# Side-chain swaps in a minibinder against the archaeal protein GF345_03525

The target is GF345_03525, a UPF0235 protein from Archaea; the sequence used may be one domain of it.

Target sequence: MDIPSDNLMRIIVKPNSPKSEIIAVDEARNALRVNIKAPPEKGKANKEVVKFFSKLLKKKVEIVSGKTSKEKLLKIS

The starting design is a helical minibinder of 94 residues: MNAKELIEKLLDLISRIRKARPSQLRGLADKVPEYLAVFIELKKQPGAMTDDQAREIFSLLAVAIYLHAQASRAAGRSDLVREMNEAAAELNAQ

Modelled complex:
């Protein structure tokens, strides 16, 4: 049985960064390490995460898990 | 391969990732080692890419490598991730 994991991405977010960018593939954590140029409060980092990946991939991106955590699961559609 | 040909190959990667349906992204990941090698070679050529081009291409490669690492048990997977992360460190150095 195949899980459609090719449309799911795990990320680890560092908020309050000067620039939003992917800085590494963390194989041990099975995640992308991402700097985000927004503060973590009030969903601001979450909005920037969605904006960054949506623009990069030209696809709809949703946070499906981890909205209050630095570790988030994204769905690409 | 000259700089123009290398750039065209990377632009092809961008187009393929952006046109693919999400379910097709894993299939593109099989070409990632070739595209990473092209990116690394192009970075050696002064002025071949603007900083913005390099960062965008790197970000798309990172997503593709992430998807490749999830789906593949191919020999050299950890080496590919290491090469990507080394390229990231160079790109982010001032």
């Amino acid at each position: 049985m195949d899980i459609p994991s090719d449309n799911l991405m795990r990320i680890i977010v560092k908020p309050n960064s000067p620039k939003s960018e992917i800085i590494a593939v963390d194989e041990a954590r099975n995640a992308l390490r991402v700097n985000i140029k927004a503060p973590p409060e009030k969903g601001k980092a979450n909005k920037e995460v969605v904006k960054f990946f949506s623009k990069l991939l030209k696809k709809k991106v949703e946070i499906v898990s981890g909205k209050t955590s630095k570790e988030k699961l994204l769905k690409i559609s | 391969m000259n700089a123009k040909e290398l750039i065209e190959k990377l632009l092809d990667l961008i187009s393929r990732i952006r046109k693919a349906r999400p379910s097709q992204l894993r299939g593109l990941a099989d070409k990632v080692p070739e595209y990473l090698a092209v990116f690394i070679e192009l970075k050696k050529q002064p002025g071949a890419m603007t900083d913005d081009q390099a960062r965008e291409i790197f970000s798309l490669l990172a997503v593709a490598i992430y998807l490749h690492a999830q789906a593949s048990r191919a020999a050299g997977r950890s080496d590919l991730v290491r090469e990507m992360n080394e390229a990231a460190a160079e790109l982010n150095a001032q």

The site on the target combines hydrophobic strand residues (M9, I22, V25, L32) with the end of a helix (L56, L57). Charged residues, including D6, K19, E21, E27, K58 and K59, surround it. Binder helix 3 lies across the middle, with the other helices at the edges.

All structures and binding outcomes here are computational estimates, and none has been measured. Each round makes a few swaps in the current lead, the best design so far.

## Round 1: R55M and L67F

Both swaps are in binder helix 3. R55 forms a salt bridge with target E21 near the like-charged K19, and L67 grazes target D6 and L8. The pair is predicted to be neutral, so the starting design remains the lead. M55 rests against target E21, while F67 packs against target D6, L8, M9 and I76. The added packing brings no evident net gain.

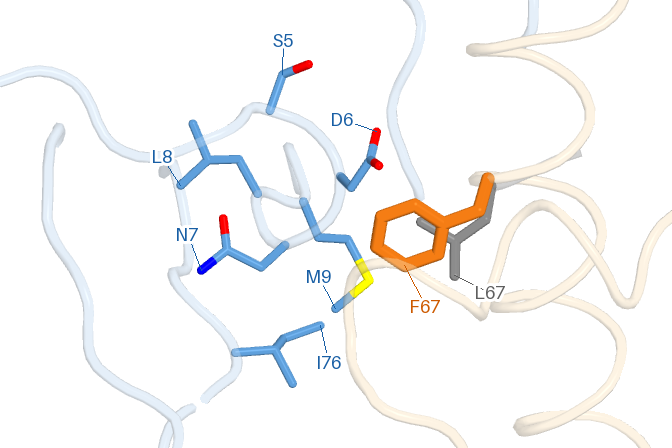
L67F is shown with the old side chain in gray, the new one in orange, and target residues including D6, L8, M9 and I76 in blue. Only one of the repeated predictions is pictured each time, with dashes for its possible hydrogen bonds; only those that persist from model to model count as bonds in the text.

## Round 2: S59N and A71K

In helix 3, S59 sits against target I22 and L56, while A71 has no lasting target contact. Predicted binding is improved, and both swaps are carried forward. N59 keeps the packing and adds a hydrogen bond to the backbone of target I22, and binder M84 now meets target A24 and V25. K71 makes no steady contact, so the longer amide reaching a strand backbone is the likelier cause, although neither swap is tested alone.

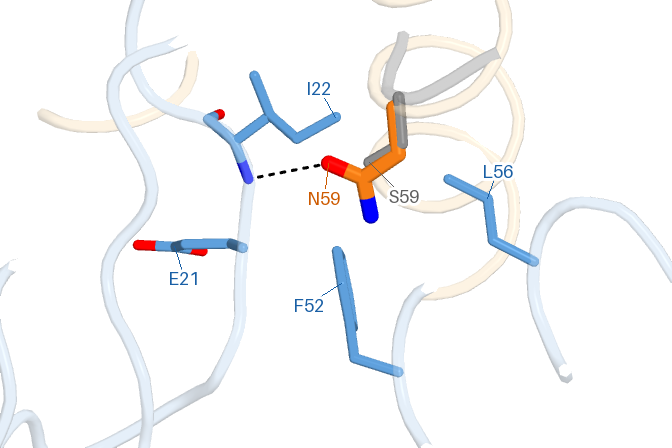
S59N is shown with target E21, I22, F52 and L56.

## Round 3: D12E and R73K

Neither D12 in helix 1 nor R73 in helix 3 consistently touches the target. Predicted binding is unchanged, and the lead stays. Both replacements preserve charge and remain out of contact, which probably explains the result.

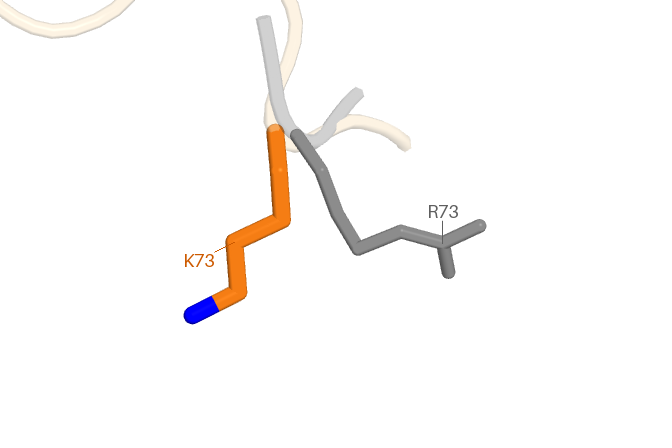
R73K is shown, with no target residue near enough to draw.

## Round 4: R21T and R73K

Binder loop residue R21, like R73, has no stable partner on the target. The variant ranks level with the current lead and is not kept. T21 only brushes target K59, and K73 stays free. Binder P22 trades target K59 for N7 and binder M84 loses its packing, apparently at little cost.

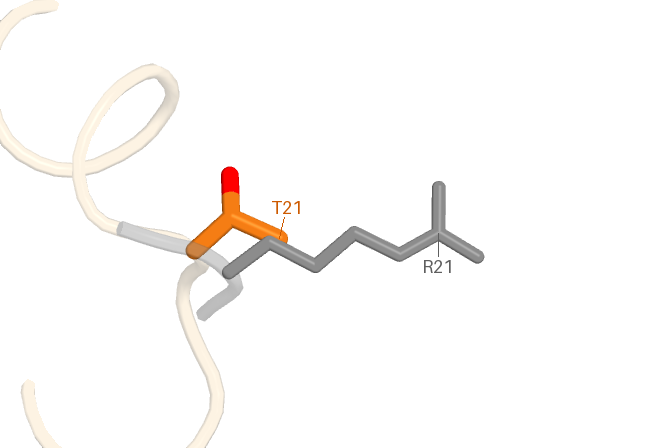
R21T is shown, with no target residue within drawing range.

## Round 5: P22Y, L25W and R26K

In helix 2, P22 touches target K59, I76 and S77, and L25 touches target K59. R26 bonds to the backbone of target S5 and pairs with target D6. The swaps are predicted to be neutral and are dropped. Y22 covers target D6, N7, M9 and I76 and hydrogen-bonds to the L8 backbone. W25 reaches target L57, and K26 keeps the salt bridge. Hydrogen bonds to target S5 and K59 are lost, so gains and losses may cancel.

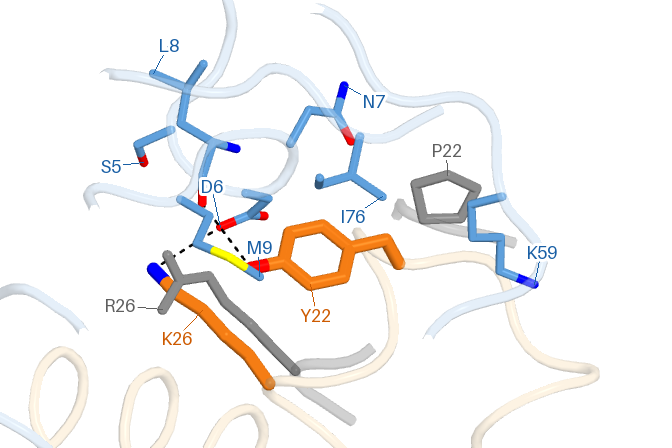
P22Y and R26K are shown with target S5 through M9, K59 and I76.

## Round 6: E56I and A62E

In helix 3, E56 lightly contacts target L56, and A62 packs against target I22. The predicted effect is strongly negative, and the lead stands. The variant cannot be placed reliably on the target, so its contacts are unknown. Burying a glutamate against hydrophobic I22 is a plausible cause, but E56I may contribute.

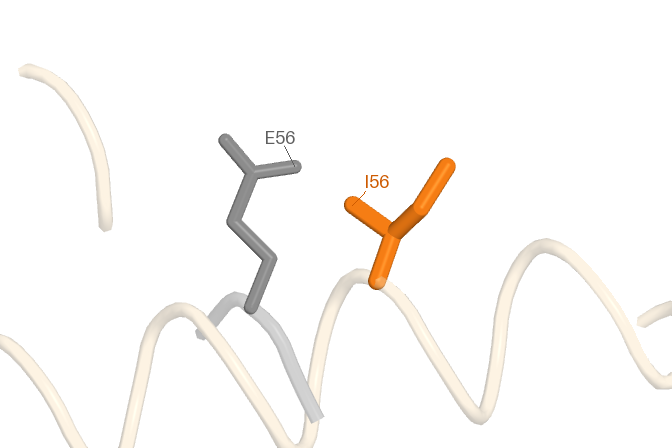
E56I is shown with the variant overlaid on the lead's pose and no target residue near enough to draw.

## Round 7: A20D, A62I and Y66W

The backbone of loop residue A20 bonds to target K59, and A62 meets target I22. In helix 3, Y66 lies against target M9, A31 and L32 and hydrogen-bonds to the R10 and N30 backbones. Predicted binding is unchanged, and the swaps are not retained.

D20 keeps its backbone bond, I62 extends to target V25 and L32, and W66 contacts target V25, N30 and L32. The hydrogen bonds from binder Y66 and N59 disappear, perhaps offsetting the new contacts, which include a bond from binder Q70 to the target L8 backbone.

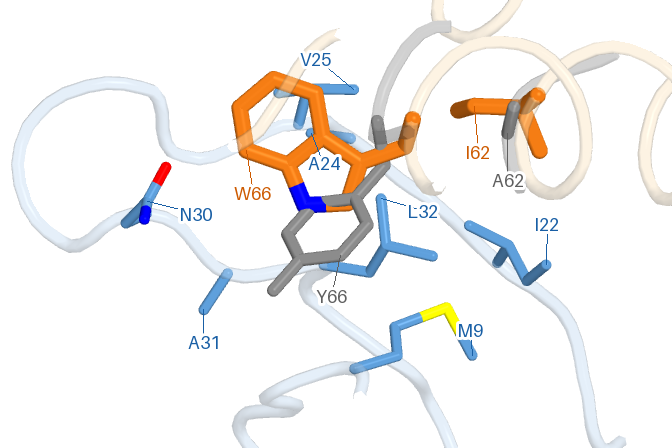
Y66W and A62I are shown with target residues including M9, I22, V25, N30 and L32.

## Round 8: Q24E and L67F

Q24 in helix 2 makes no regular target contact, and L67 skims target D6, L8 and M9. Computed binding holds steady, leaving the lead in place. E24 stays unengaged, while F67 again packs against target D6, L8, M9 and I76, and binder M84 loses its contacts. A larger side chain at 67 seems tolerated without adding much.

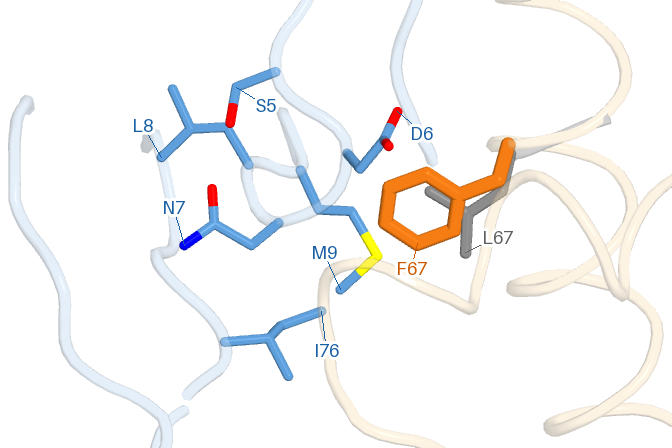
L67F is shown beside target S5 through M9 and I76.

## Round 9: D12E, A54E and H68N

Binder D12, along with A54 and H68 in helix 3, has no persistent target contact. The predicted effect is neutral, and the lead is retained. None of the new residues engages the target either, suggesting that these positions matter little to the interface.

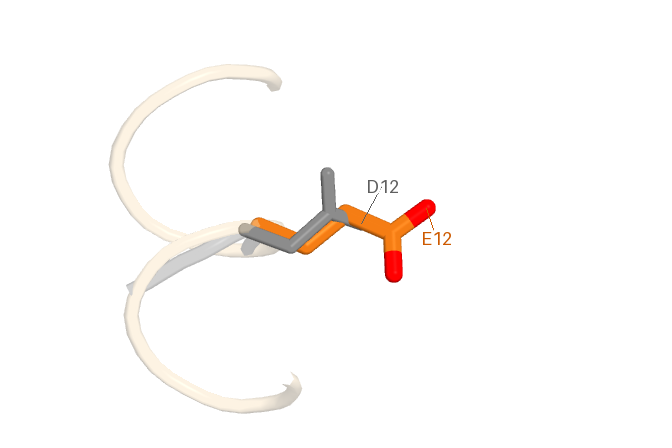
D12E is shown, with no target residue close enough to include.

## Round 10: F58Y and L67F

F58 in helix 3 only just reaches target I22, and L67 grazes target D6, L8 and M9. The variant ranks about the same as the current lead and is set aside. Y58 packs against target I22, and F67 repeats its earlier contacts. Binder I65 gains target V25 as binder M84 loses target A24 and V25. Extra aromatic packing again appears to bring no net benefit.

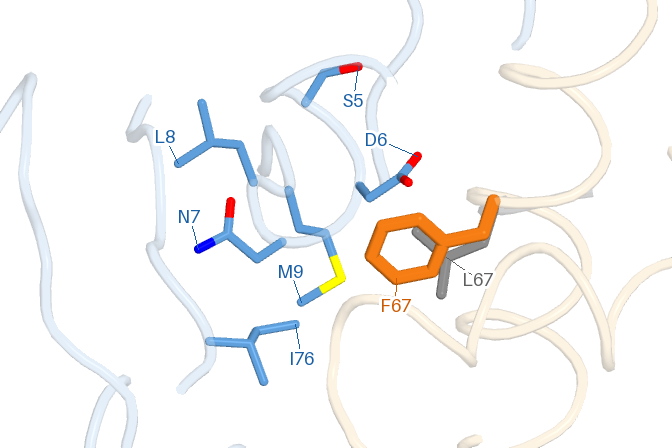
L67F is shown with target residues including D6, L8, M9 and I76.

## Round 11: N59V and L67Y

Binder N59 hydrogen-bonds to the target I22 backbone, while L67 sits loosely by target D6, L8 and M9. Predicted binding is greatly reduced, and both swaps are discarded. V59 still touches target I22 and L56, but its side chain cannot hydrogen-bond. Y67 bonds to the backbones of target D6 and L8. Since phenylalanine is tolerated at 67, the lost bond at 59 is the likelier cause, though a penalty from the tyrosine cannot be excluded.

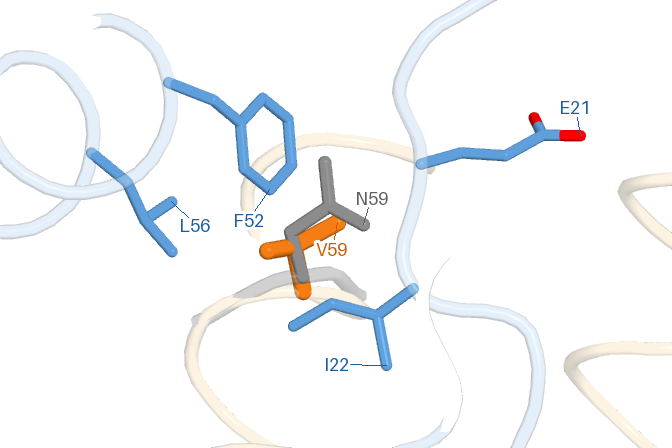
N59V is shown with target E21, I22, F52 and L56.

## Round 12: R18A, L60Y and L67A

R18 in helix 1 bonds to the target L56 backbone and lies against target K58. In helix 3, L60 packs against target L56, and L67 makes only light contacts. The combination is predicted to be deleterious and is not kept. A18 retains only a backbone bond to target K59, and A67 loses contact. Y60 keeps the packing and bonds to the target L56 backbone. Either the two truncations or the added bulk at 60 could be responsible.

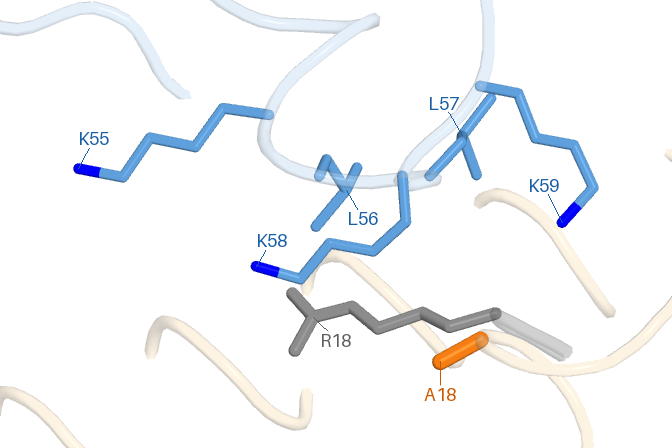
R18A is shown with target K55 through K59.

## Round 13: L25A, N59D and N85V

Binder L25 touches target K59, and N59 bonds to target I22. In helix 4, N85 meets target A24 and hydrogen-bonds to the V25 backbone. Computed binding goes down, so the lead stays.

D59 preserves the contacts of asparagine, but A25 loses contact and V85 merely brushes target V25. Binder I17, R18 and P22 also let go of target K59. Losses at both edges may explain the decline, as may the new negative charge near target E21.

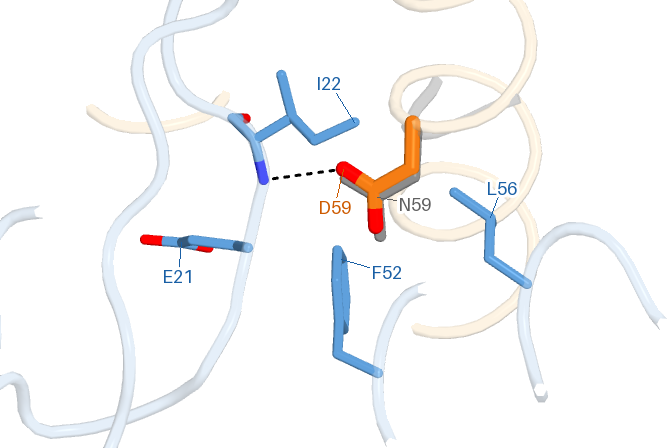
N59D is shown beside target E21, I22, F52 and L56.

## Round 14: R55E, V63L and N85L

Binder R55 pairs with target E21, V63 in helix 3 touches target M9, and N85 bonds to target V25. The variant ranks lower and is dropped. E55 forms a salt bridge with target K19 but sits near the like-charged E21, and L63 adds target L57. L85 rests against target E27 without a hydrogen bond, while binder S78 and V81 lose their contacts. As in round 13, a nonpolar residue at 85 accompanies a decline, which hints at a role for its polar contact.

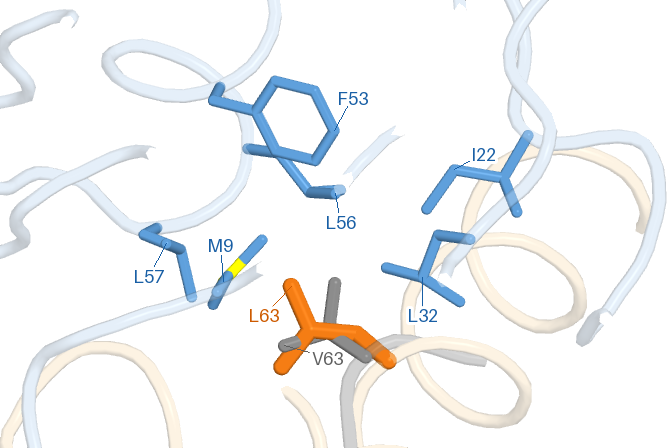
V63L is shown with target M9, I22, L32, F53, L56 and L57.

## Round 15: P22W, A62V and R77H

Binder P22 contacts target K59, I76 and S77, A62 contacts target I22, and loop residue R77 grazes target E27. The predicted effect is negative, and the lead holds. W22 lies against target N7, L57, K59 and I76, while V62 and H77 keep the same partners. Binder V63 loses target M9, and binder N85 loses target A24. Added bulk may disturb the fit, but the contacts do not single out a swap.

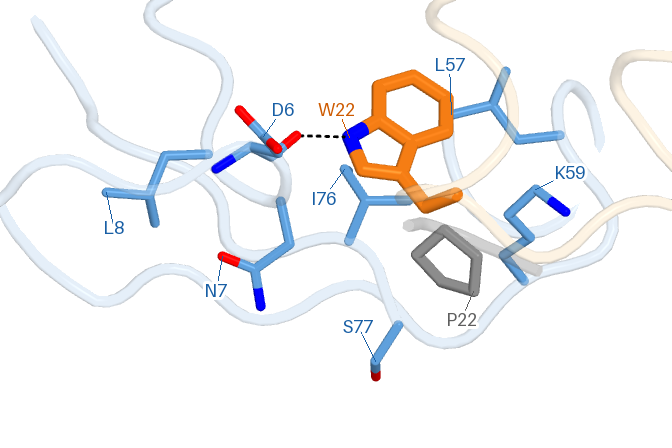
P22W is shown with target residues including N7, L57, K59 and I76.

## Round 16: R21T, F58R and R73K

Binder R21 and R73 have no steady target partners, and F58 makes marginal contact with target I22. Predicted binding is greatly improved, and all three swaps enter the new lead.

R58 hydrogen-bonds to the backbone of target I23, whereas T21 stays free and K73 just reaches target N30. The binder also shifts on the target, bringing its L11 against target L57 and K58. Binder R18 leaves target L56 and K58 for N7, and binder I17 loses its bond to target K59.

R21T and R73K together are neutral in round 4, so F58R makes the difference in this background. The long, flexible arginine probably reaches a backbone carbonyl, a bond that neither phenylalanine nor tyrosine makes here, and the shifted pose may add to the gain.

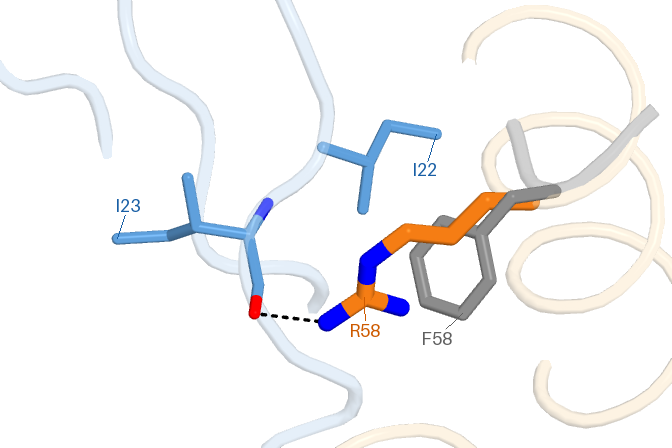
F58R is shown with target I22 and I23.

## The resulting design: R21T, F58R, S59N, A71K and R73K

The best design comes from round 16 and also carries the swaps of round 2. Its predicted binding is far better than that of the starting design, and its interface is modelled with confidence.

Final sequence: MNAKELIEKLLDLISRIRKATPSQLRGLADKVPEYLAVFIELKKQPGAMTDDQAREIRNLLAVAIYLHAQKSKAAGRSDLVREMNEAAAELNAQ

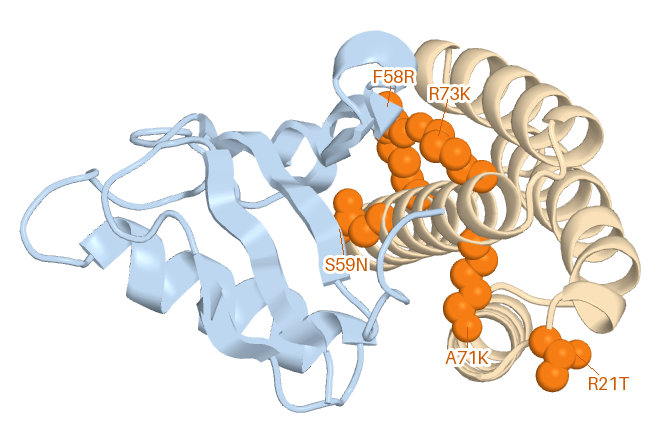
The whole complex is shown with the target in pale blue, the binder in pale orange, and side chains that differ from the start as orange spheres.

## What this target wants from a binder

The predictions favor a central helix that hydrogen-bonds to the target's strand backbone at I22 and I23. Arginine at binder position 58 has the clearest support, while asparagine at 59 is supported by combined swaps only.

Beside these bonds, the favored design sets L60, A62, V63, I65 and L67 against the hydrophobic target residues M9, I22, V25, L56 and L57. Binder Y66 provides both ring packing and a bond to the target R10 backbone. On one flank, binder L11 covers target L57 and K58, and binder R18 bonds to target N7 and the I76 backbone. On the other, binder N85 bonds to target E27, and binder N92 to the target V25 backbone.

The predictions disfavor variants with glutamate at 62, valine or aspartate at 59, alanine at 18, tryptophan at 22 or a nonpolar residue at 85, although each appears only alongside other swaps. Phenylalanine at 67 and changes away from the interface show no predicted benefit. Overall, they favor well-placed hydrogen bonds to the target backbone over extra bulk.